The target was an N-acetyltransferase domain-containing protein from Mycobacteriaceae.

Target sequence: MRRDMTMEVPQFAPKIPLVVRDLRPGDDLSFIADEPGLSSKAASERAVQRWLLGSNLPPPAVAIDPDGKVCFMAWMLTAKDNEVIRKRWGDQLPQLKPGEAIIEGPFTAESHRGLRVMHAYNAVLDAARDAGIRYVMGFIAEENVAQLKVAEYGGFVPYIKREHSWFLFRERVRFLPYDEATK

Starting minibinder sequence: SDDAFARLLKGRRFYLVQMNISDDFFERIEERAEEEGDDPDEILDAFDSNFTSLFGGLTPEEVEELVRAEDEQ

Co-folded model of the target and the binder:
């Protein structure tokens, strides 16, 4: 069970050795701390990570560098997490079917950008596949061209549009079928 | 809170994107980037920065508002 979480990825391996495991109490979270001098973008990205940590989700996966520093973190949510999703976020996220997983919040420490440390996440994907996950999903804002390009190059296809709107002076979230014919 | 979160996402549109789980995802990205003449590290930078998040479209000010609303609960 652990071998999927611990070994280096051979072909497009990170440029440094990494250990992949779940985040533990006591791990050094300075990589997502609010610090003086961060750009607005960096401060925002770190704040999202701290917010997710406070959201009562299962522990995220992390990658640890040779100095013992956390340099990559991401959540994977599955159907086992549906109650937490509903309690925390209501209908803002869909309820998951067996075999589905949502990735949330992949983040690499700024000091480790360009080192391909996110490749360590392959161990998490391998473990998920062995446990019966067949589909990996995520949300990408329509205006986020850079993330849409990552998704396209990696083999994600649009599945459903998520739309947040007002109906009869009440908020609602809709999950609409993607319709290529009406673009 | 639910109210603050829902309000900050108001009017935003997202794709829910899906792929079959595979062990060559990053390889495909890197190979496709090279084919298109893109720098693979620049493409992967978007993965490093809260990829596939409902929060990825929020401004820093909006994220700060979300965090403050949570502290008041």
């Amino acid at each position: 069970m652990r071998r999927d979480m611990t070994m280096e990825v051979p072909q497009f391996a990170p440029k440094i050795p990494l250990v992949v495991r779940d985040l533990r109490p006591g791990d050094d979270l300075s990589f997502i701390a609010d610090e003086p001098g961060l750009s607005s973008k960096a401060a925002s990205e770190r704040a999202v990570q701290r917010w997710l940590l406070g959201s009562n989700l299962p522990p995220p996966a992390v990658a640890i560098d040779p100095d013992g520093k956390v340099c990559f973190m991401a959540w994977m949510l599955t159907a086992k997490d549906n109650e937490v999703i509903r309690k925390r976020w209501g209908d803002q996220l869909p309820q998951l079917k067996p075999g589905e997983a949502i990735i949330e919040g992949p983040f690499t420490a700024e000091s480790h950008r360009g080192l391909r440390v996110m490749h360590a996440y392959n161990a998490v994907l391998d473990a998920a596949r062995d446990a019966g996950i067949r589909y990996v999903m995520g949300f990408i804002a329509e205006e986020n061209v850079a993330q849409l390009k990552v998704a396209e190059y990696g083999g994600f296809v649009p599945y459903i549009k998520r739309e947040h709107s007002w109906f009869l002076f009440r908020e609602r979230v809709r999950f609409l079928p993607y319709d290529e014919a009406t673009k | 809170s639910d109210d603050a979160f829902a309000r900050l996402l108001k009017g935003r549109r997202f794709y829910l994107v899906q792929m079959n789980i595979s062990d060559d995802f990053f390889e495909r990205i890197e190979e496709r980037a090279e084919e298109e003449g893109d720098d693979p590290d620049e493409i992967l930078d978007a993965f490093d920065s809260n990829f596939t998040s409902l929060f990825g479209g929020l401004t820093p000010e909006e994220v700060e508002e979300l965090v403050r609303a949570e502290d008041e609960q």

All structures and binding effects described here were computed, not measured in a laboratory.

The first step swapped the binder's Lys10 to Arg, Ile21 to Val and Pro60 to Ala, and predicted binding was about as strong as before. Arg10, in a loop, left the target's His164 and Trp166 for a salt bridge with Glu171. Val21, just past the strand, lost the target's Ala128 but kept its backbone hydrogen bond to Arg134, and Ala60 in the fourth helix traded target Ser40 for Ala43. The starting sequence remained the working design.

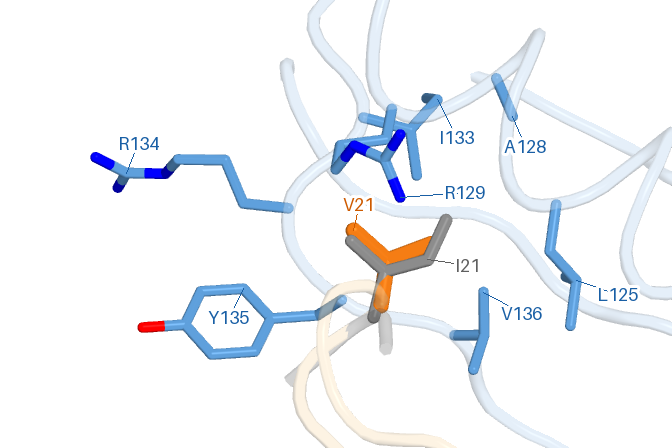
Ile21 to Val near target Leu125, Ala128 and Arg134, with the old side chain gray, the new one orange and target residues blue. Dashes in these pictures mark polar contacts in a single prediction; the description keeps to bonds found in a majority of the models.

Next came Glu27 to Arg, Ile29 to Arg and Ser53 to Ile, which were predicted to make a far poorer binder. Glu27 and Ile29, in the second helix, had rested against the target's Phe12 and Tyr153 respectively, while the loop residue Ser53 had hydrogen-bonded to target Glu104 and Phe139. The variant could not be placed reliably on the target, so there were no new contacts to interpret.

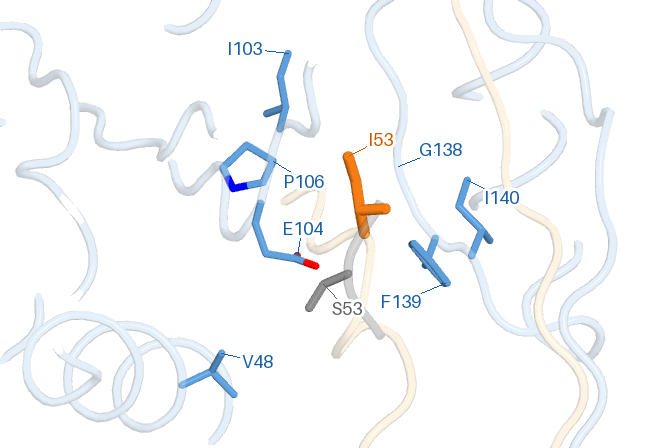
Ser53 to Ile, with target Glu104 and Phe139.

The Arg28 to Ser variant was computed to perform on par with the working design. In the second helix, Arg28 had hydrogen-bonded to the backbone of the target's Gly154. Serine bonded to the neighbouring Tyr153 backbone instead and still touched Gly154, suggesting that a long, charged side chain was dispensable here. The swap was not kept.

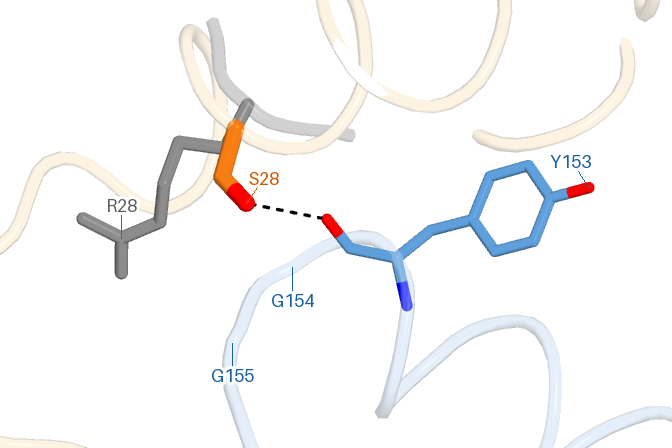
Arg28 to Ser beside target Tyr153 and Gly154.

Following Phe26 to Ile, Arg32 to Trp and Thr59 to His, the complex showed impaired binding in the prediction. Phe26 had spread from the second helix across the target's Met118, His119 and Asn122, whereas isoleucine reached only His119. Trp32 stayed against target Tyr153 but could not make arginine's salt bridge to Glu152. Loop position 59 only grazed the target either way, so the two helix swaps were the likelier causes.

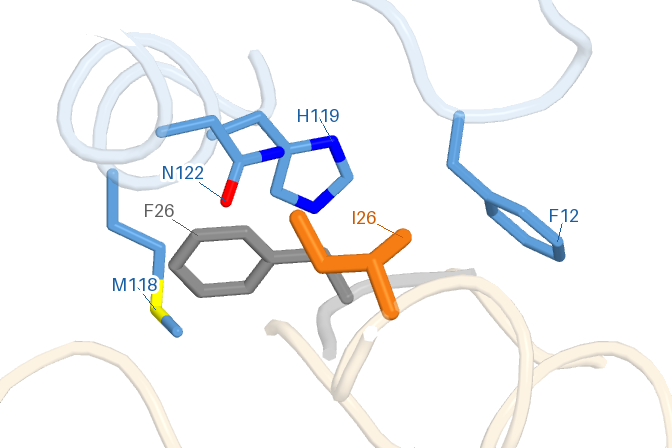
Phe26 to Ile, with target Met118, His119 and Asn122.

With Asp48 to Gln alone, the binder was predicted to hold the target more strongly. Both residues, at the end of the third helix, hydrogen-bonded to the target's Thr108 and lay against Arg113, so the local contacts did not explain the gain. The longer, neutral amide may simply have fitted more comfortably. Elsewhere, binder Leu9 and Leu54 picked up target Gln92, while some strand contacts dropped away. This became the working design.

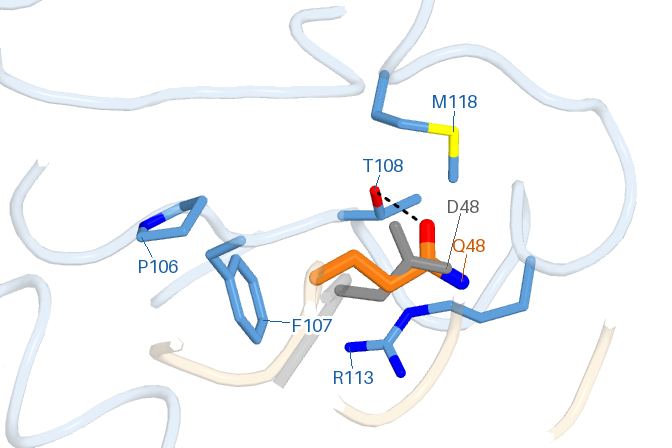
Asp48 to Gln beside target Thr108 and Arg113.

The next step combined Asp2 to Lys, Lys10 to Arg and Gln18 to Arg, and was predicted to give a better binder again. Lys2, in the first helix, reached the target's Lys87 and Gly90, where aspartate had made no lasting contact. Arg10 gave up lysine's contact with target Trp166. On the strand, Arg18 preserved glutamine's contacts with target Tyr135, Met137 and Tyr159 and its backbone bond to Val157. The binder grew more positive overall, which may have helped, but no swap could take the credit alone. All three joined Gln48 in the working design.

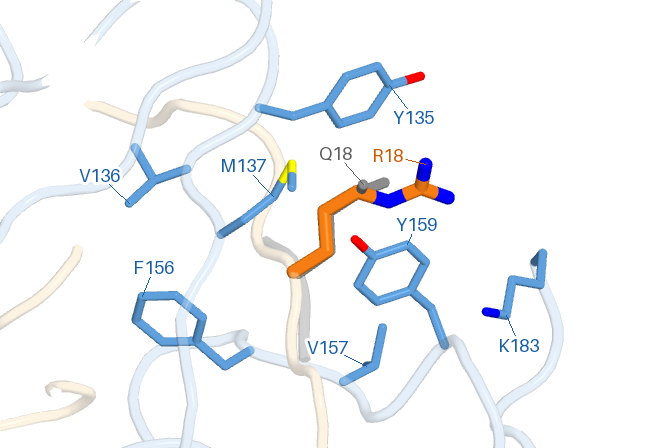
Gln18 to Arg among target Tyr135, Met137, Val157 and Tyr159.

The Arg12 to Val variant performed worse than the working design in the calculation. This loop position was peripheral: arginine brushed the target's Arg162 and His164, and valine brushed Ala141 and Arg162. Those contacts explained little. Perhaps the lost charge mattered, or a β-branched residue suited the approach to the strand less well.

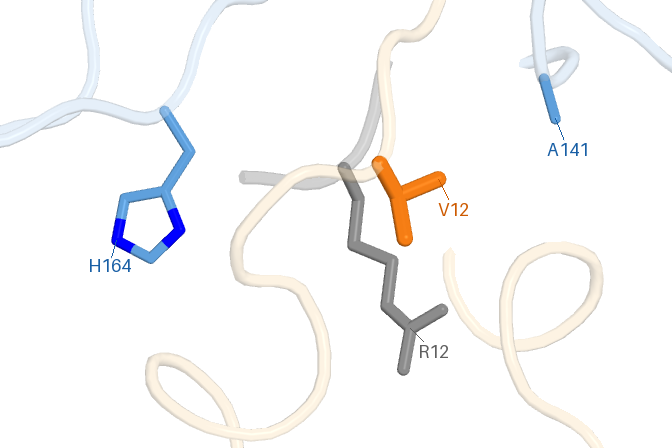
Arg12 to Val near target Ala141 and His164.

After Met19 to Val, Ile29 to Val and Asp41 to Leu, modelled binding was severely impaired. Val19 retained the strand's backbone bond to the target's Val136 but no longer reached Leu125. Val29 all but withdrew from target Tyr153 and Gly154. Leu41, in the third helix, replaced a salt bridge to target Arg116 with simple contact against it and Gly114. Two shortened hydrophobic side chains and a lost ion pair could each have contributed.

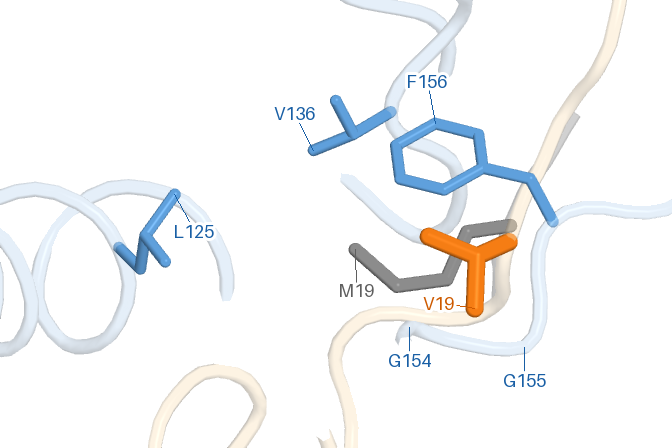
Met19 to Val, with target Leu125, Val136 and Phe156.

Swapping Glu70 to Gln was predicted to weaken binding. From the fourth helix, glutamate had leaned on the target's Trp51 and formed a salt bridge with Arg88. Glutamine touched and hydrogen-bonded to both. Since the two side chains are nearly the same shape, the negative charge opposite Arg88 seemed to be worth more than the neutral hydrogen bonds.

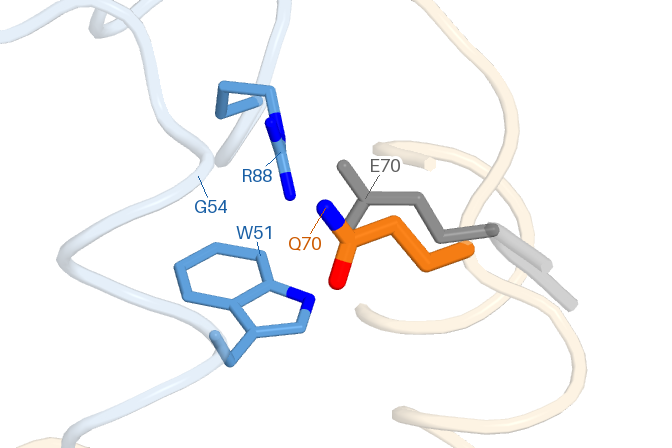
Glu70 to Gln beside target Trp51 and Arg88.

Arg10 to Glu left a far poorer binder, by prediction. Arginine had no persistent partner in the working design, whereas glutamate lay against the target's His164 and Trp166 and hydrogen-bonded to the latter, so the added contacts did not account for the result. The charge reversal was a more plausible cause, since the target's acidic Glu171 had been close enough to pair with Arg10 in the first step.

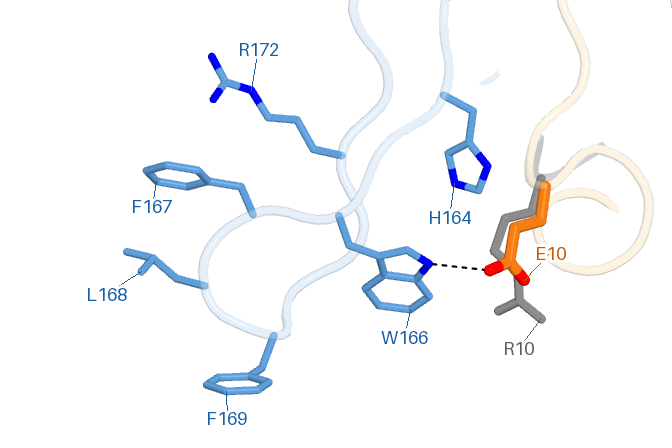
Arg10 to Glu, with target His164 and Trp166.

The Arg10 to Lys variant was expected to perform about as well as the working design, and was not adopted. Restoring the original lysine brought back contact with the target's His164 and Trp166. Glutamate had touched the same pair, so charge appeared to matter more here than contact. The result also suggested that the earlier three-swap gain owed more to Lys2, Arg18 or both.

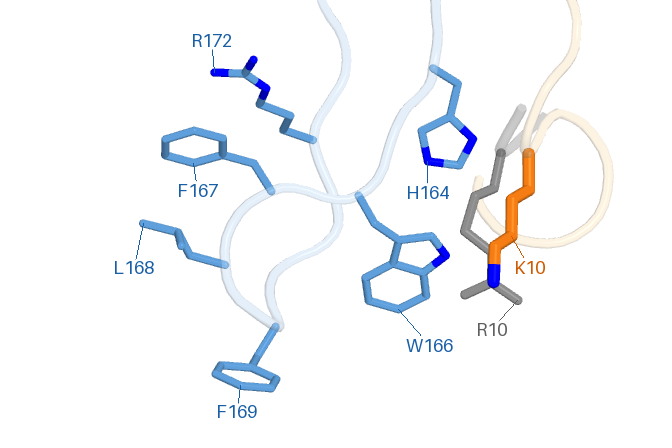
Arg10 to Lys, with target His164 and Trp166.

Following Phe14 to Gln, computed binding fell sharply. At the start of the binder's strand, the ring had lain against the target's Phe139, Ile140, Ala141 and Arg162. Glutamine kept the last three and added hydrogen bonds to Arg162, but lost Phe139, and the salt bridge from binder Arg13 to target Glu142 also disappeared. Polar bonds apparently could not replace the aromatic packing.

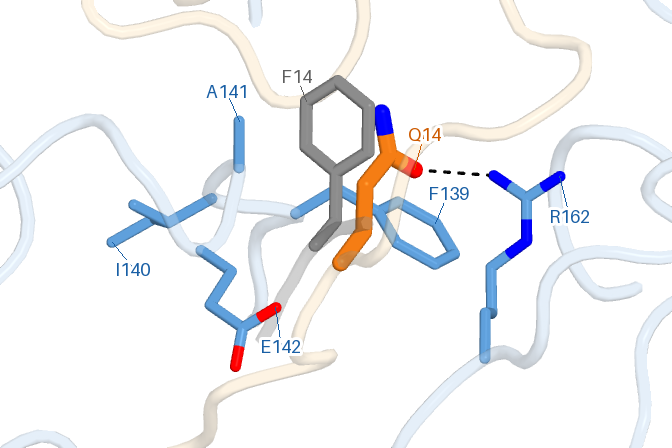
Phe14 to Gln among target Phe139, Ala141 and Arg162.

Trimming Ile43 to Val was predicted to make the binder hold less strongly. Either residue, in the third helix, sat against the target's Val150 and Tyr153, so no partner was lost. Valine is one carbon smaller and less comfortable in a helix, and presumably filled this hydrophobic spot less well.

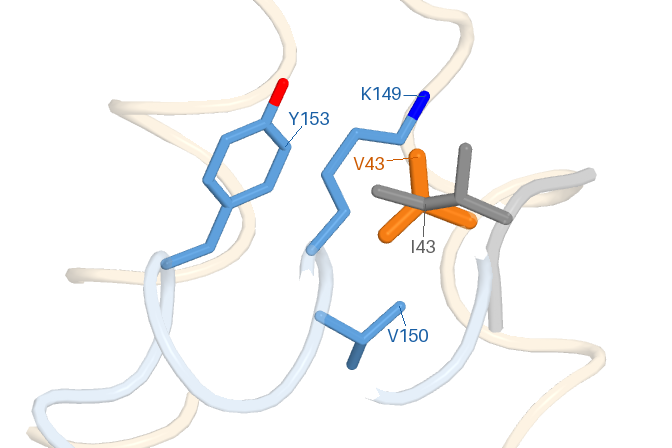
Ile43 to Val against target Val150 and Tyr153.

Phe26 to Leu, Thr52 to Pro and Val67 to Ile together gave a poorer predicted binder. Leu26 kept the target's Met118 and His119 but lost Tyr121 and Asn122. In the loop after the third helix, Pro52 gained target Ala151 and Phe156 but lost Gly138 and a backbone hydrogen bond to Gln147, consistent with proline's lack of an amide hydrogen. Ile67, in the fourth helix, sat more firmly on target Ala47 and Trp51. The gains apparently fell short of the losses.

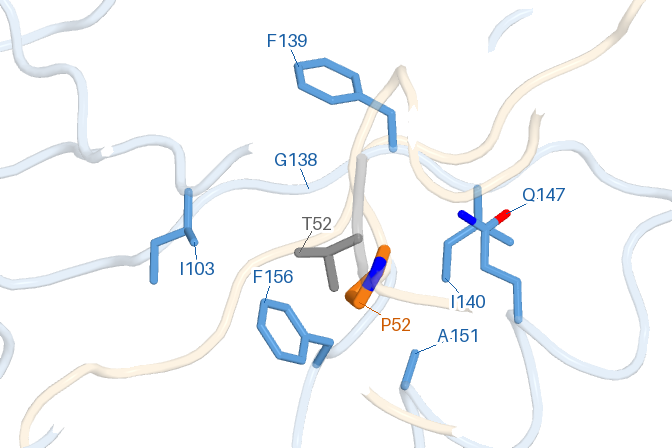
Thr52 to Pro, with target Gly138, Ile140, Gln147 and Phe156.

The Phe51 to Leu variant was modelled as performing far worse than the working design. From that same loop, phenylalanine had nestled among the target's Gln147, Val150, Ala151 and Phe156. Leucine kept the first two and touched Ile140, but lost Ala151 and Phe156. Being hydrophobic was evidently not enough, and the pocket probably needed the ring's size and flat shape.

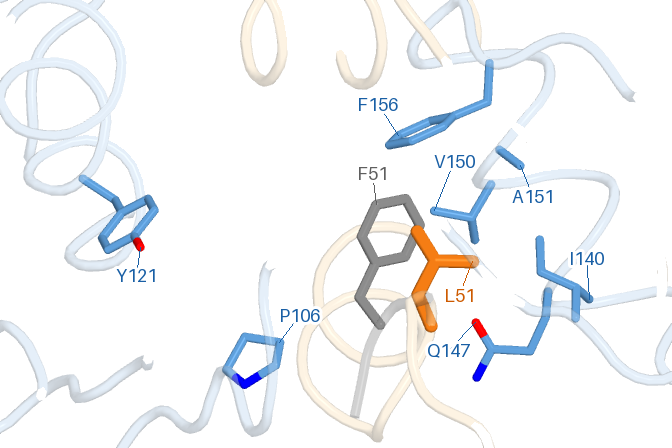
Phe51 to Leu among target Ile140, Val150, Ala151 and Phe156.

With Arg18 to Leu, Asp23 to Lys and Phe26 to Met, predicted binding was impaired. Leu18 kept all of arginine's target partners, and Lys23, in a loop, only skimmed the target, as aspartate had. Met26 matched the ring's four partners and added a backbone hydrogen bond to target Asn122. These contacts offered no clear explanation, although binder Arg13 again lost its salt bridge. All three replacements for Phe26 had fared worse, but always alongside other swaps.

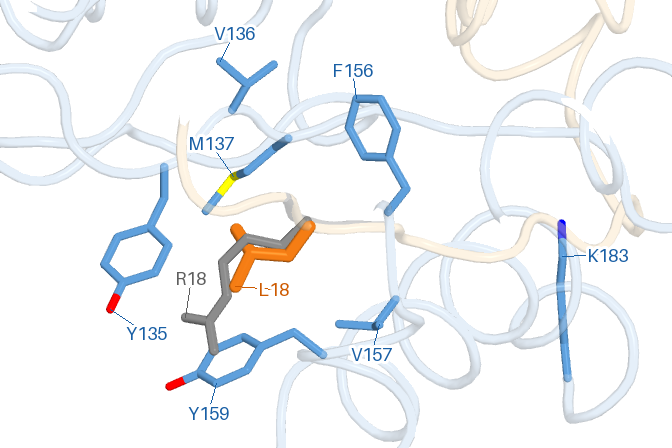
Arg18 to Leu, with target Tyr135, Met137 and Tyr159.

Swapping Glu30 to Gln, Arg32 to Trp and Ser53 to Ile was predicted to weaken binding greatly. Gln30, in the second helix, lost the target's Phe12. Trp32 spread over target Lys149, Val150 and Tyr153 but again forfeited the Glu152 salt bridge. Ile53 touched target Trp51 and made neither of serine's hydrogen bonds to Glu104 and Phe139. Both variants carrying Ile53 had fared very poorly, hinting at a need for a small polar residue, though that swap was never isolated.

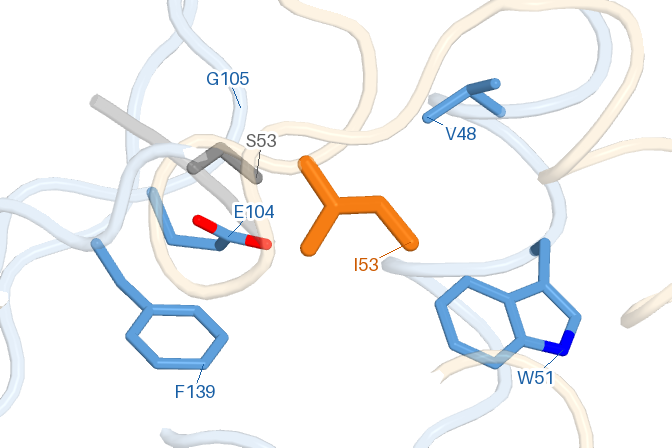
Ser53 to Ile, with target Trp51, Glu104 and Phe139.

The best design therefore carried Asp48 to Gln, Asp2 to Lys, Lys10 to Arg and Gln18 to Arg. Its interface was modelled with confidence, and it was predicted to bind far better than the starting sequence.

Final sequence: SKDAFARLLRGRRFYLVRMNISDDFFERIEERAEEEGDDPDEILDAFQSNFTSLFGGLTPEEVEELVRAEDEQ

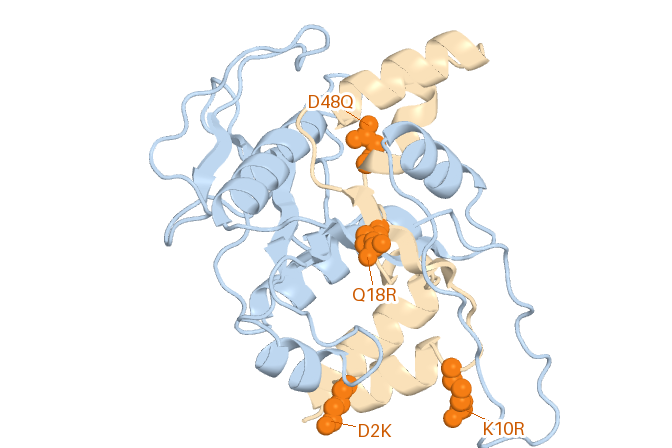
The final complex, with the target pale blue, the binder pale orange and the side chains that differ from the start as orange spheres.

The predictions favored a binder whose strand, around residues 14 to 19, paired backbone to backbone with the target's Val136 to Ile140 on one side and Val157 to Tyr159 on the other. They favored full-sized hydrophobic side chains on the binder: Phe14 against target Phe139, Phe51 against Ala151 and Phe156, and Ile43 against Val150 and Tyr153. Among the binder's polar positions, they preferred a negative charge at 70 facing target Arg88, glutamine over aspartate at 48, either lysine or arginine at 10, and arginine over valine at 12, while 28 tolerated serine.

Evidence from combined swaps was less certain, but supported the binder's Lys2 and Arg18, the bulk of Met19, Phe26 and Ile29, the salt bridges from Arg32 and Asp41, and the hydrogen bonds of Thr52 and Ser53. The changes to avoid, by these predictions, were shrinking the hydrophobic anchors, placing an acid at 10, and giving up an aromatic ring or a salt bridge for extra hydrogen bonds.